The target is a gamma-glutamylcyclotransferase AIG2-like domain-containing protein from an Actinomycetes bacterium: MNEFTPTTQLISLDTLPNPHLYFAYGSNLDPEQMQWRCPDALAIGAARLDDWAWRIGGRGYATVSPSPGSQVWGAIWNLSDEDLHTLDRYEGVAGGLYRREPIIVIANDQTIETLIYIENYNDVGVPRPDYIQRIIAGAQWFGLPGAWINELADTEM

The starting design is a 63-residue minibinder: VSKDERINHPSPEERKIADKEMREYTKKTKGKSDEEVAKEEAKVVKKLKEKGFSEDYIESLLN

Backbone model:
Amino acid sequence: MNEFTPTTQLISLDTLPNPHLYFAYGSNLDPEQMQWRCPDALAIGAARLDDWAWRIGGRGYATVSPSPGSQVWGAIWNLSDEDLHTLDRYEGVAGGLYRREPIIVIANDQTIETLIYIENYNDVGVPRPDYIQRIIAGAQWFGLPGAWINELADTEM
Amino acid sequence: VSKDERINHPSPEERKIADKEMREYTKKTKGKSDEEVAKEEAKVVKKLKEKGFSEDYIESLLN
Repeated sequence: MNEFTPTTQLISLDTLPNPHLYFAYGSNLDPEQMQWRCPDALAIGAARLDDWAWRIGGRGYATVSPSPGSQVWGAIWNLSDEDLHTLDRYEGVAGGLYRREPIIVIANDQTIETLIYIENYNDVGVPRPDYIQRIIAGAQWFGLPGAWINELADTEM
Repeated sequence: VSKDERINHPSPEERKIADKEMREYTKKTKGKSDEEVAKEEAKVVKKLKEKGFSEDYIESLLN
């Protein structure tokens, strides 16, 4: 688990060691950050969220909004209960910054029910320092499409 | 060190230093009350400022 290479692909969800699947599209794509936020987490692989659009919110962090025809690329992590509680803290769920919801994503042509964090605000902003680079590092590590990585890089203008 | 010299875009080595501090912070706050977490947050923020990291970068690690 201390290795930051995706080691599982196409394994049965019934055999996973942890109870939760979580779709990341922001800085939690970065395996170095996830190592200290969620030490039990297992990287599952790249996934796509259809009919949503990615943006930077007014606080400078990533979020998503419903957008028919749009797509968001990210990745699935398999989280322990402890990992999920720690993520809720970082996402400010108790303070109403982000909310945690179920959502369906596509991985290897399969629909997978996961958890997602969505910001409770509808504003637009400029990314925090180094934030996009941490997302790009994770996107590269998971092998997300080059076109998606280019869109992320263009946001840092 | 002035504000203009604070680390906003850390090198790989500087990122490892900050990540190490955040690992210890996350361990210390596991299962703790909101009041205890706020105290530990203030400590890690102070440590990272002393190491030259900008307030904007430090905030990004906490969110």

The binder's first helix lies across target W36 and reaches toward R89 and Y90. Its third helix meets target R37, Y61, the R128–D130 loop and R134. All structures and binding effects here are computed, not measured. Each mutant is compared with the template, meaning the best design so far, and substitutions are always in the binder.

## Mutant 1: position 23

R to W at position 23 puts predicted binding above the template's. In helix 1, R23 packs only against target W36, whereas W23 also reaches F4 and P39. The broad indole probably suits this nonpolar patch. Binder T26 also shifts its hydrogen bond from target Y90 to the W36 backbone. This becomes the template.

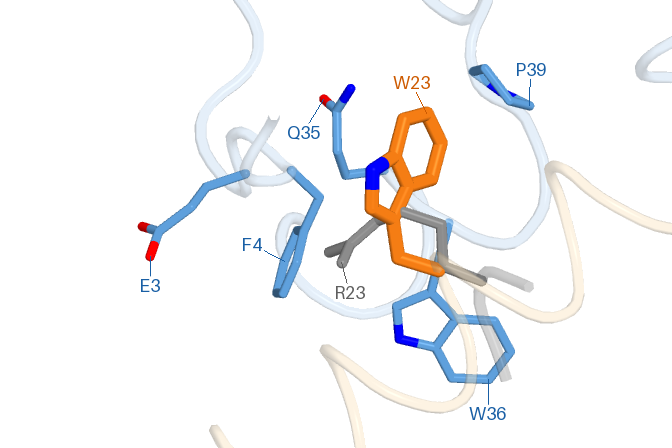
R to W at position 23 (old side chain gray, new orange), with target residues including F4, W36 and P39 in blue. These views use one predicted model apiece and draw its polar contacts as dashes; the text counts only contacts that most of the models share.

## Mutant 2: position 16

With K to F at position 16, the mutant is predicted to underperform the template. This helix 1 lysine only grazes target F4, and the phenylalanine finds no lasting partner. Binder R15 stops packing against target R134, but the contacts offer no clear explanation.

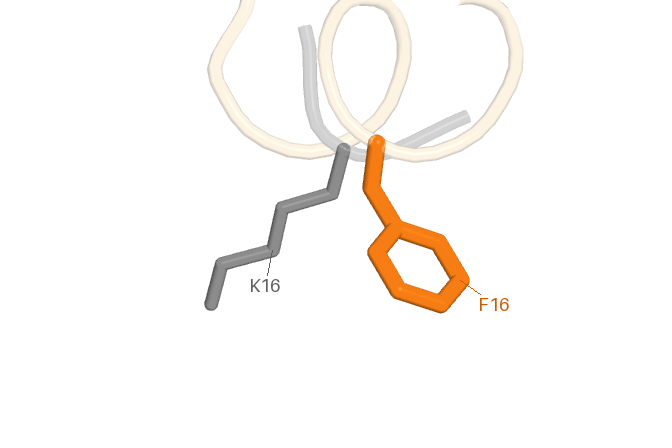
K to F at position 16, with no target residue near enough to draw.

## Mutant 3: positions 8 and 60

After N to S at position 8 and S to R at position 60, modeled binding is worse. Loop residue 8 gives up its packing on target P129. In helix 3, R60 replaces faint contacts with packing on target Y61, R128 and P129 and a salt bridge to D130. Binder P10 and R15 lose their contacts with D130, so R60 may simply displace existing partners.

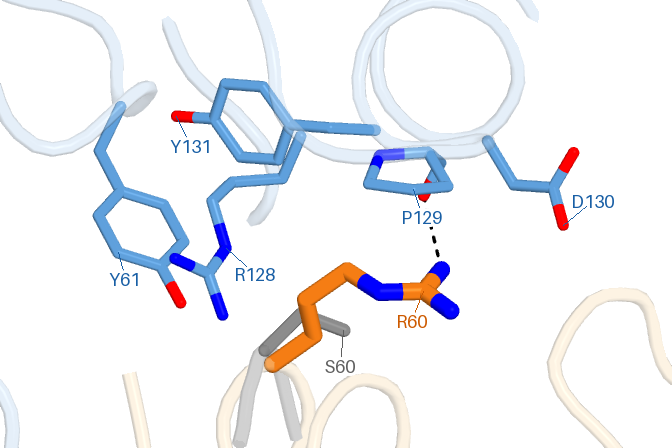
S to R at position 60, with target Y61, R128, P129 and D130.

## Mutant 4: positions 8 and 61

Modeling N to R at position 8 with L to K at position 61 appears to impair binding severely. Both keep their old contacts, but K61 in helix 3 brings a positive charge close to target R134, which loses its salt bridge to binder D19. Repulsion is plausible, though the lysine is not tested alone.

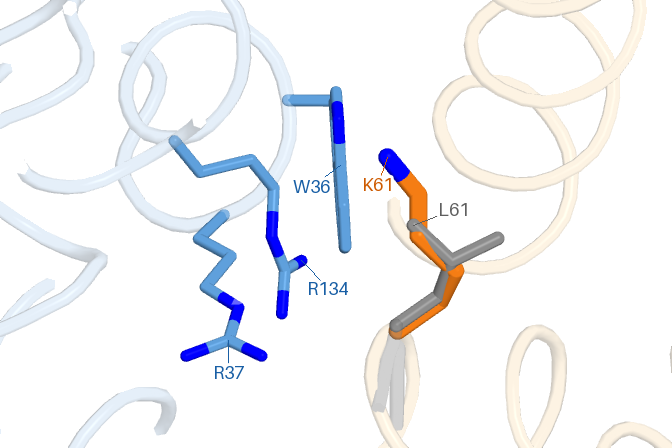
L to K at position 61, with target W36, R37 and R134.

## Mutant 5: positions 37 and 56

According to the prediction, V to E at position 37 plus D to Q at position 56 loosens the binder's hold. E37 in helix 2 adds a salt bridge to target R89, while neutral Q56 in helix 3 loses the one to R128. The bridge at R128 may be the more valuable.

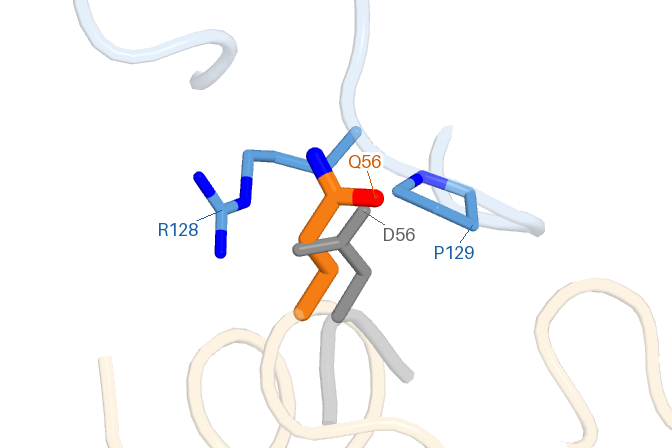
D to Q at position 56, with target R128 and P129.

## Mutant 6: position 59

With E to N at position 59, predicted affinity falls. E59 in helix 3 forms a salt bridge with target R128, whereas the shorter, uncharged asparagine makes only a backbone hydrogen bond to target Y61. This single substitution supports keeping an acid opposite R128.

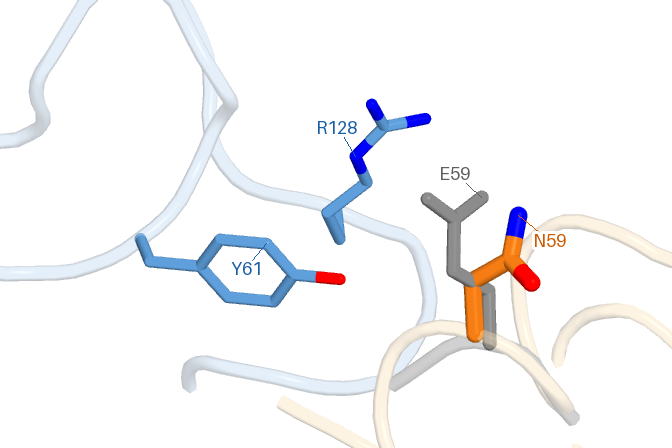
E to N at position 59, with target Y61 and R128.

## Mutant 7: positions 61 and 62

L to A at position 61 with L to F at position 62 places predicted binding below the template's. Alanine keeps the backbone hydrogen bond to target R37 but no longer packs against W36. Residue 62 only brushes target R37 and Y90 either way, so the lost leucine packing is the likelier cause.

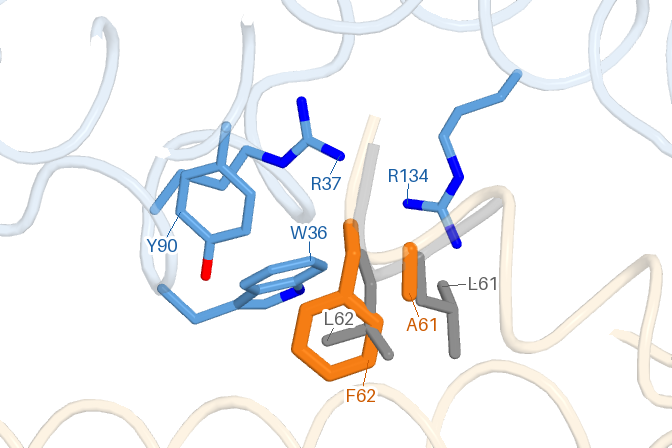
L to A at position 61 and L to F at position 62, with target W36, R37 and Y90.

## Mutant 8: positions 9 and 30

The mutant with H to N at position 9 and K to R at position 30 is predicted to outperform the template. Both sit in loops. Residue 9 trades packing on target P129 for a hydrogen bond to the D130 backbone. K30 pairs with target E82, while R30 packs on P39 and E82 and bridges to both D40 and D83. Arginine's broad guanidinium probably suits this acidic cluster, although either substitution could contribute. Both carry forward.

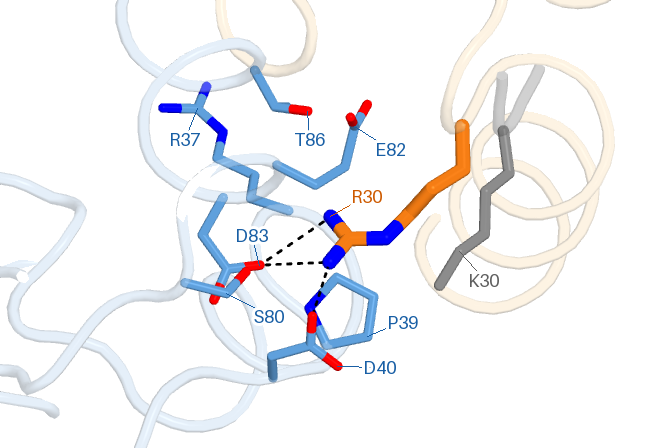
K to R at position 30, with target P39, D40, E82 and D83.

## Mutant 9: positions 10 and 61

After P to H at position 10 and L to Y at position 61, computed binding is far worse. Loop residue 10 exchanges packing on target D130 for a backbone hydrogen bond. Binder Y61 keeps leucine's contacts and adds a hydrogen bond to target R134, yet binder R15, W23 and D56 each lose a packing contact. The larger ring may unsettle the fit, as might removing the rigid proline.

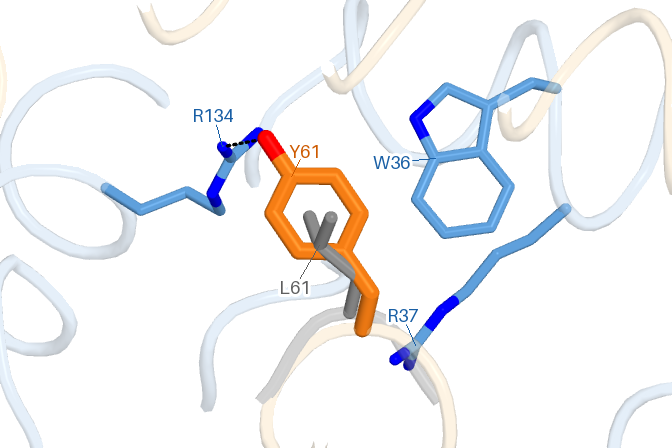
L to Y at position 61, with target W36, R37 and R134.

## Mutant 10: positions 60 and 63

Modeling S to T at position 60 with N to S at position 63 appears to enhance binding. Both keep their backbone hydrogen bonds to target R37, and terminal S63 still packs on target Y61. T60 adds packing against target R128, plausibly through its extra methyl group, though the effects cannot be separated. This becomes the template.

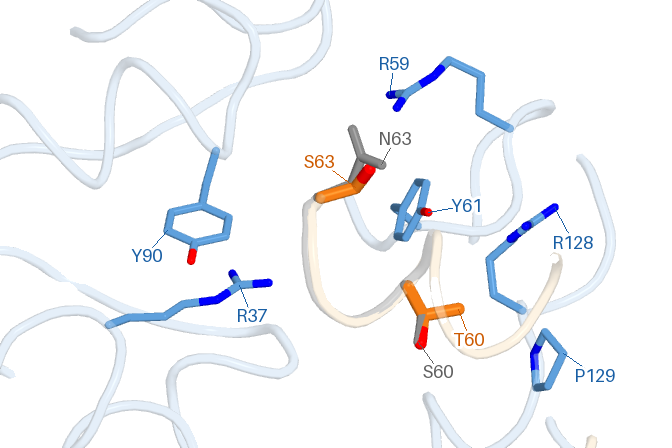
S to T at position 60 and N to S at position 63, with target R37, Y61 and R128.

## Mutant 11: position 15

By prediction, R to K at position 15 leaves the binder's hold about the same. Either helix 1 side chain bridges to target D130. Target R134 loses both R15's packing and binder D19's salt bridge, suggesting that neither is essential. The template keeps R15.

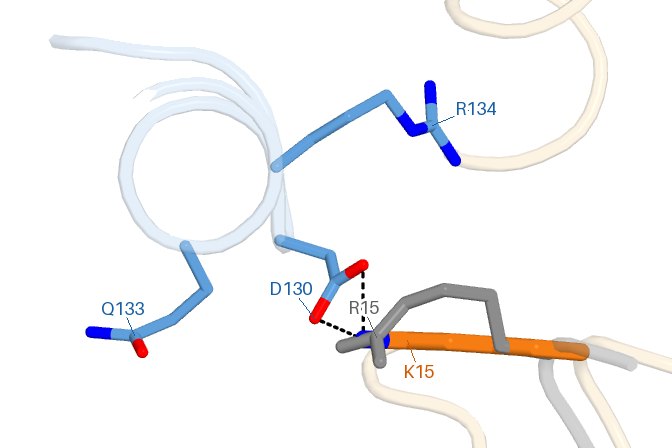
R to K at position 15, with target D130, Q133 and R134.

## Mutant 12: position 32

With K to R at position 32, expected affinity holds steady. This loop residue only skims target R89 in either form, so the swap probably has little to act on. K32 stays.

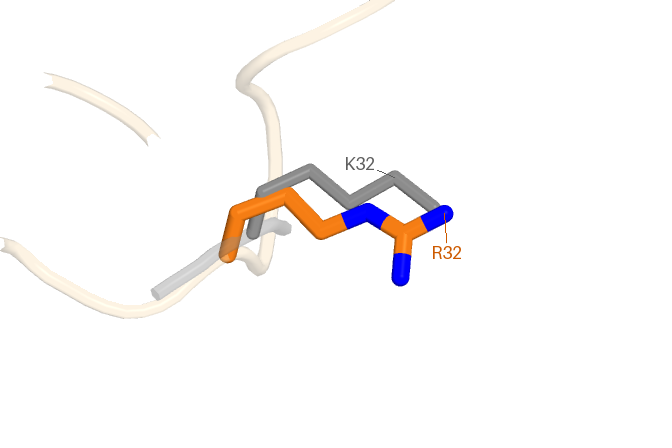
K to R at position 32, with no target residue close enough to show.

## Mutant 13: position 25

Y to M at position 25 leaves predicted binding level with the template's. Both side chains make only glancing contact from helix 1 to target Y90, so the ring seems to add little. Y25 stays.

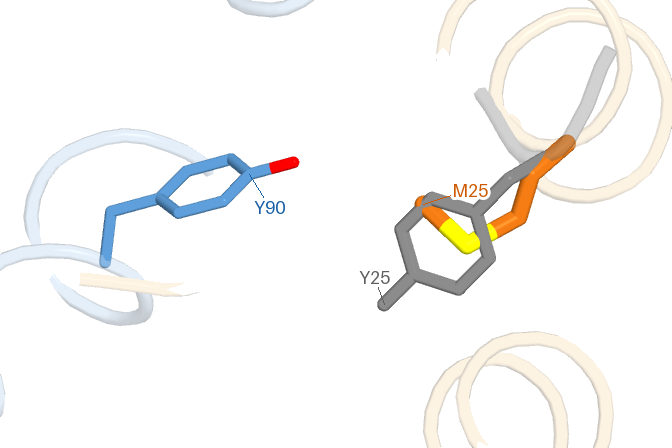
Y to M at position 25, with target Y90.

## Mutant 14: positions 20 and 26

With K to A at position 20 and T to Q at position 26, modeled binding parallels the template's. Both are in helix 1, where residue 20 has no stable target contact. Q26 still packs on target W36 but trades P39 packing and the W36 backbone hydrogen bond for a bond to Y90, apparently an even exchange. Neither is kept.

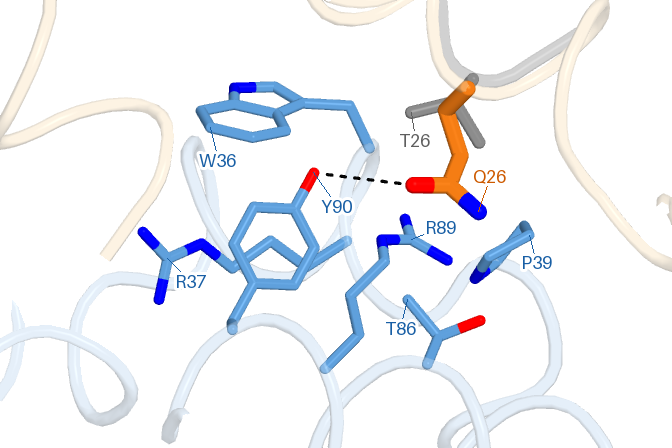
T to Q at position 26, with target W36, P39 and Y90.

## Mutant 15: positions 19 and 23

After D to F at position 19 and W to K at position 23, predicted binding is on par with the template's. In helix 1, F19 gives up polar bonds to target W36 and R134 but packs on E32, Q33 and W36. K23 keeps W36 and loses P39. One ring may compensate for the other. The template is unchanged.

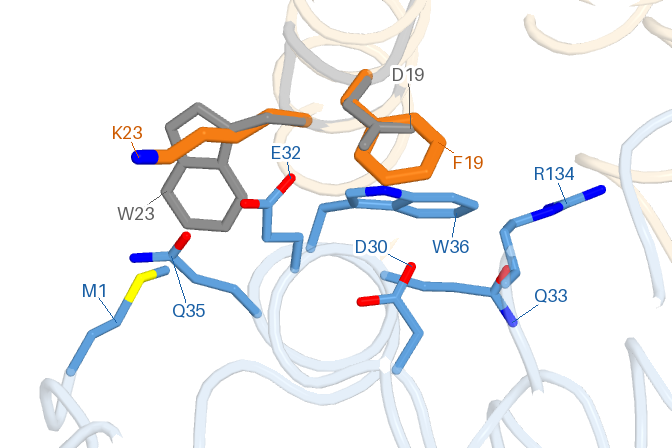
D to F at position 19 and W to K at position 23, with target E32, Q33, W36 and R134.

## Mutant 16: positions 22 and 30

Modeling M to A at position 22 with R to N at position 30 appears to impair binding sharply. A22 in helix 1 still touches target W36. Short, neutral N30 loses both salt bridges and its packing, merely brushing target T86. That is the likelier cause, although the smaller residue 22 may contribute.

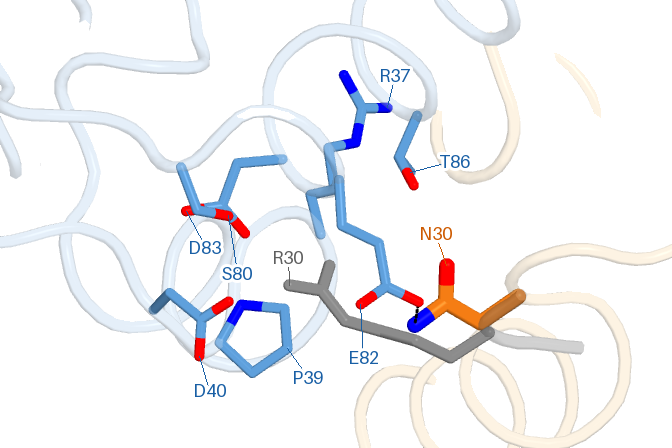
R to N at position 30, with target D40, E82, D83 and T86.

## Mutant 17: positions 30 and 61

According to the prediction, R to K at position 30 plus L to Y at position 61 makes the binder much worse at holding the target. K30 packs on target E82 but loses the bridges to D40 and D83 despite its charge. Binder Y61 again bonds to target R134, while binder D19 loses contact with W36. Both tyrosine mutants fare badly, but each carries a second substitution.

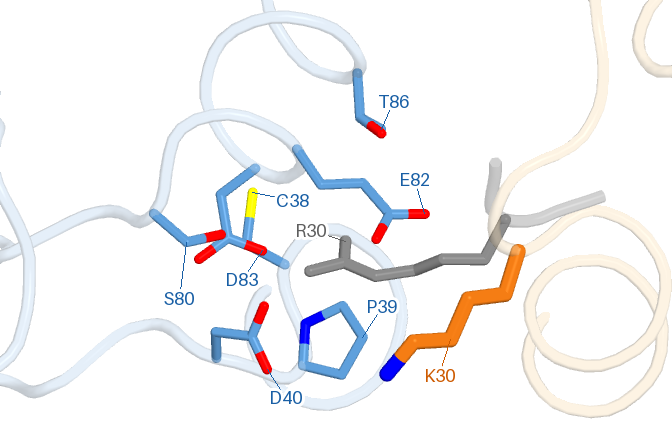
R to K at position 30, with target P39, D40, E82 and D83.

## The resulting design

Mutant 10 is the best overall, with a confidently modeled interface and far better predicted binding than the start. It carries N9, W23, R30, T60 and S63: VSKDERINNPSPEERKIADKEMWEYTKKTRGKSDEEVAKEEAKVVKKLKEKGFSEDYIETLLS

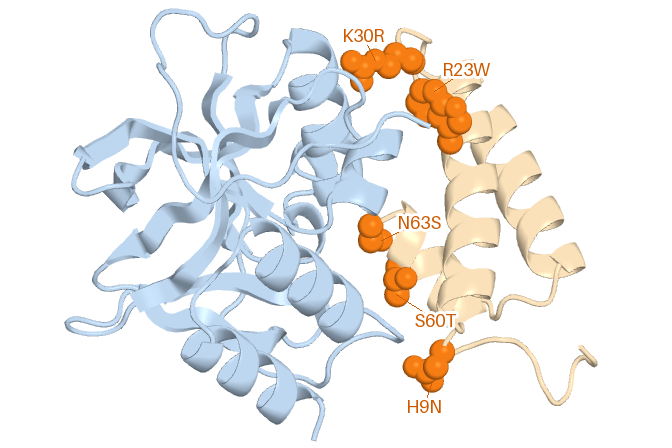
The final complex, with the target pale blue, the binder pale orange and side chains that differ from the start as orange spheres.

## What the target wants

The predictions favor nonpolar packing around target W36 and P39, supplied by binder M22, W23, T26 and L61. Tryptophan beats arginine at position 23, although lysine is tolerated alongside F19. They also favor arginine at position 30, facing target D40, E82 and D83, and acids at positions 56 and 59, facing target R128. Compact T60 and S63 suit the binder's end, where the backbone bonds to target R37.

Binder positions 15, 25 and 32 tolerate the swaps tried. The predictions argue against phenylalanine at 16 and removing the acid at 59. Less certainly, since these come from paired substitutions, they disfavor arginine at 60, asparagine or lysine at 30, and lysine, alanine or tyrosine at 61. A new salt bridge or hydrogen bond is no guarantee of better predicted binding when existing contacts are lost along the way.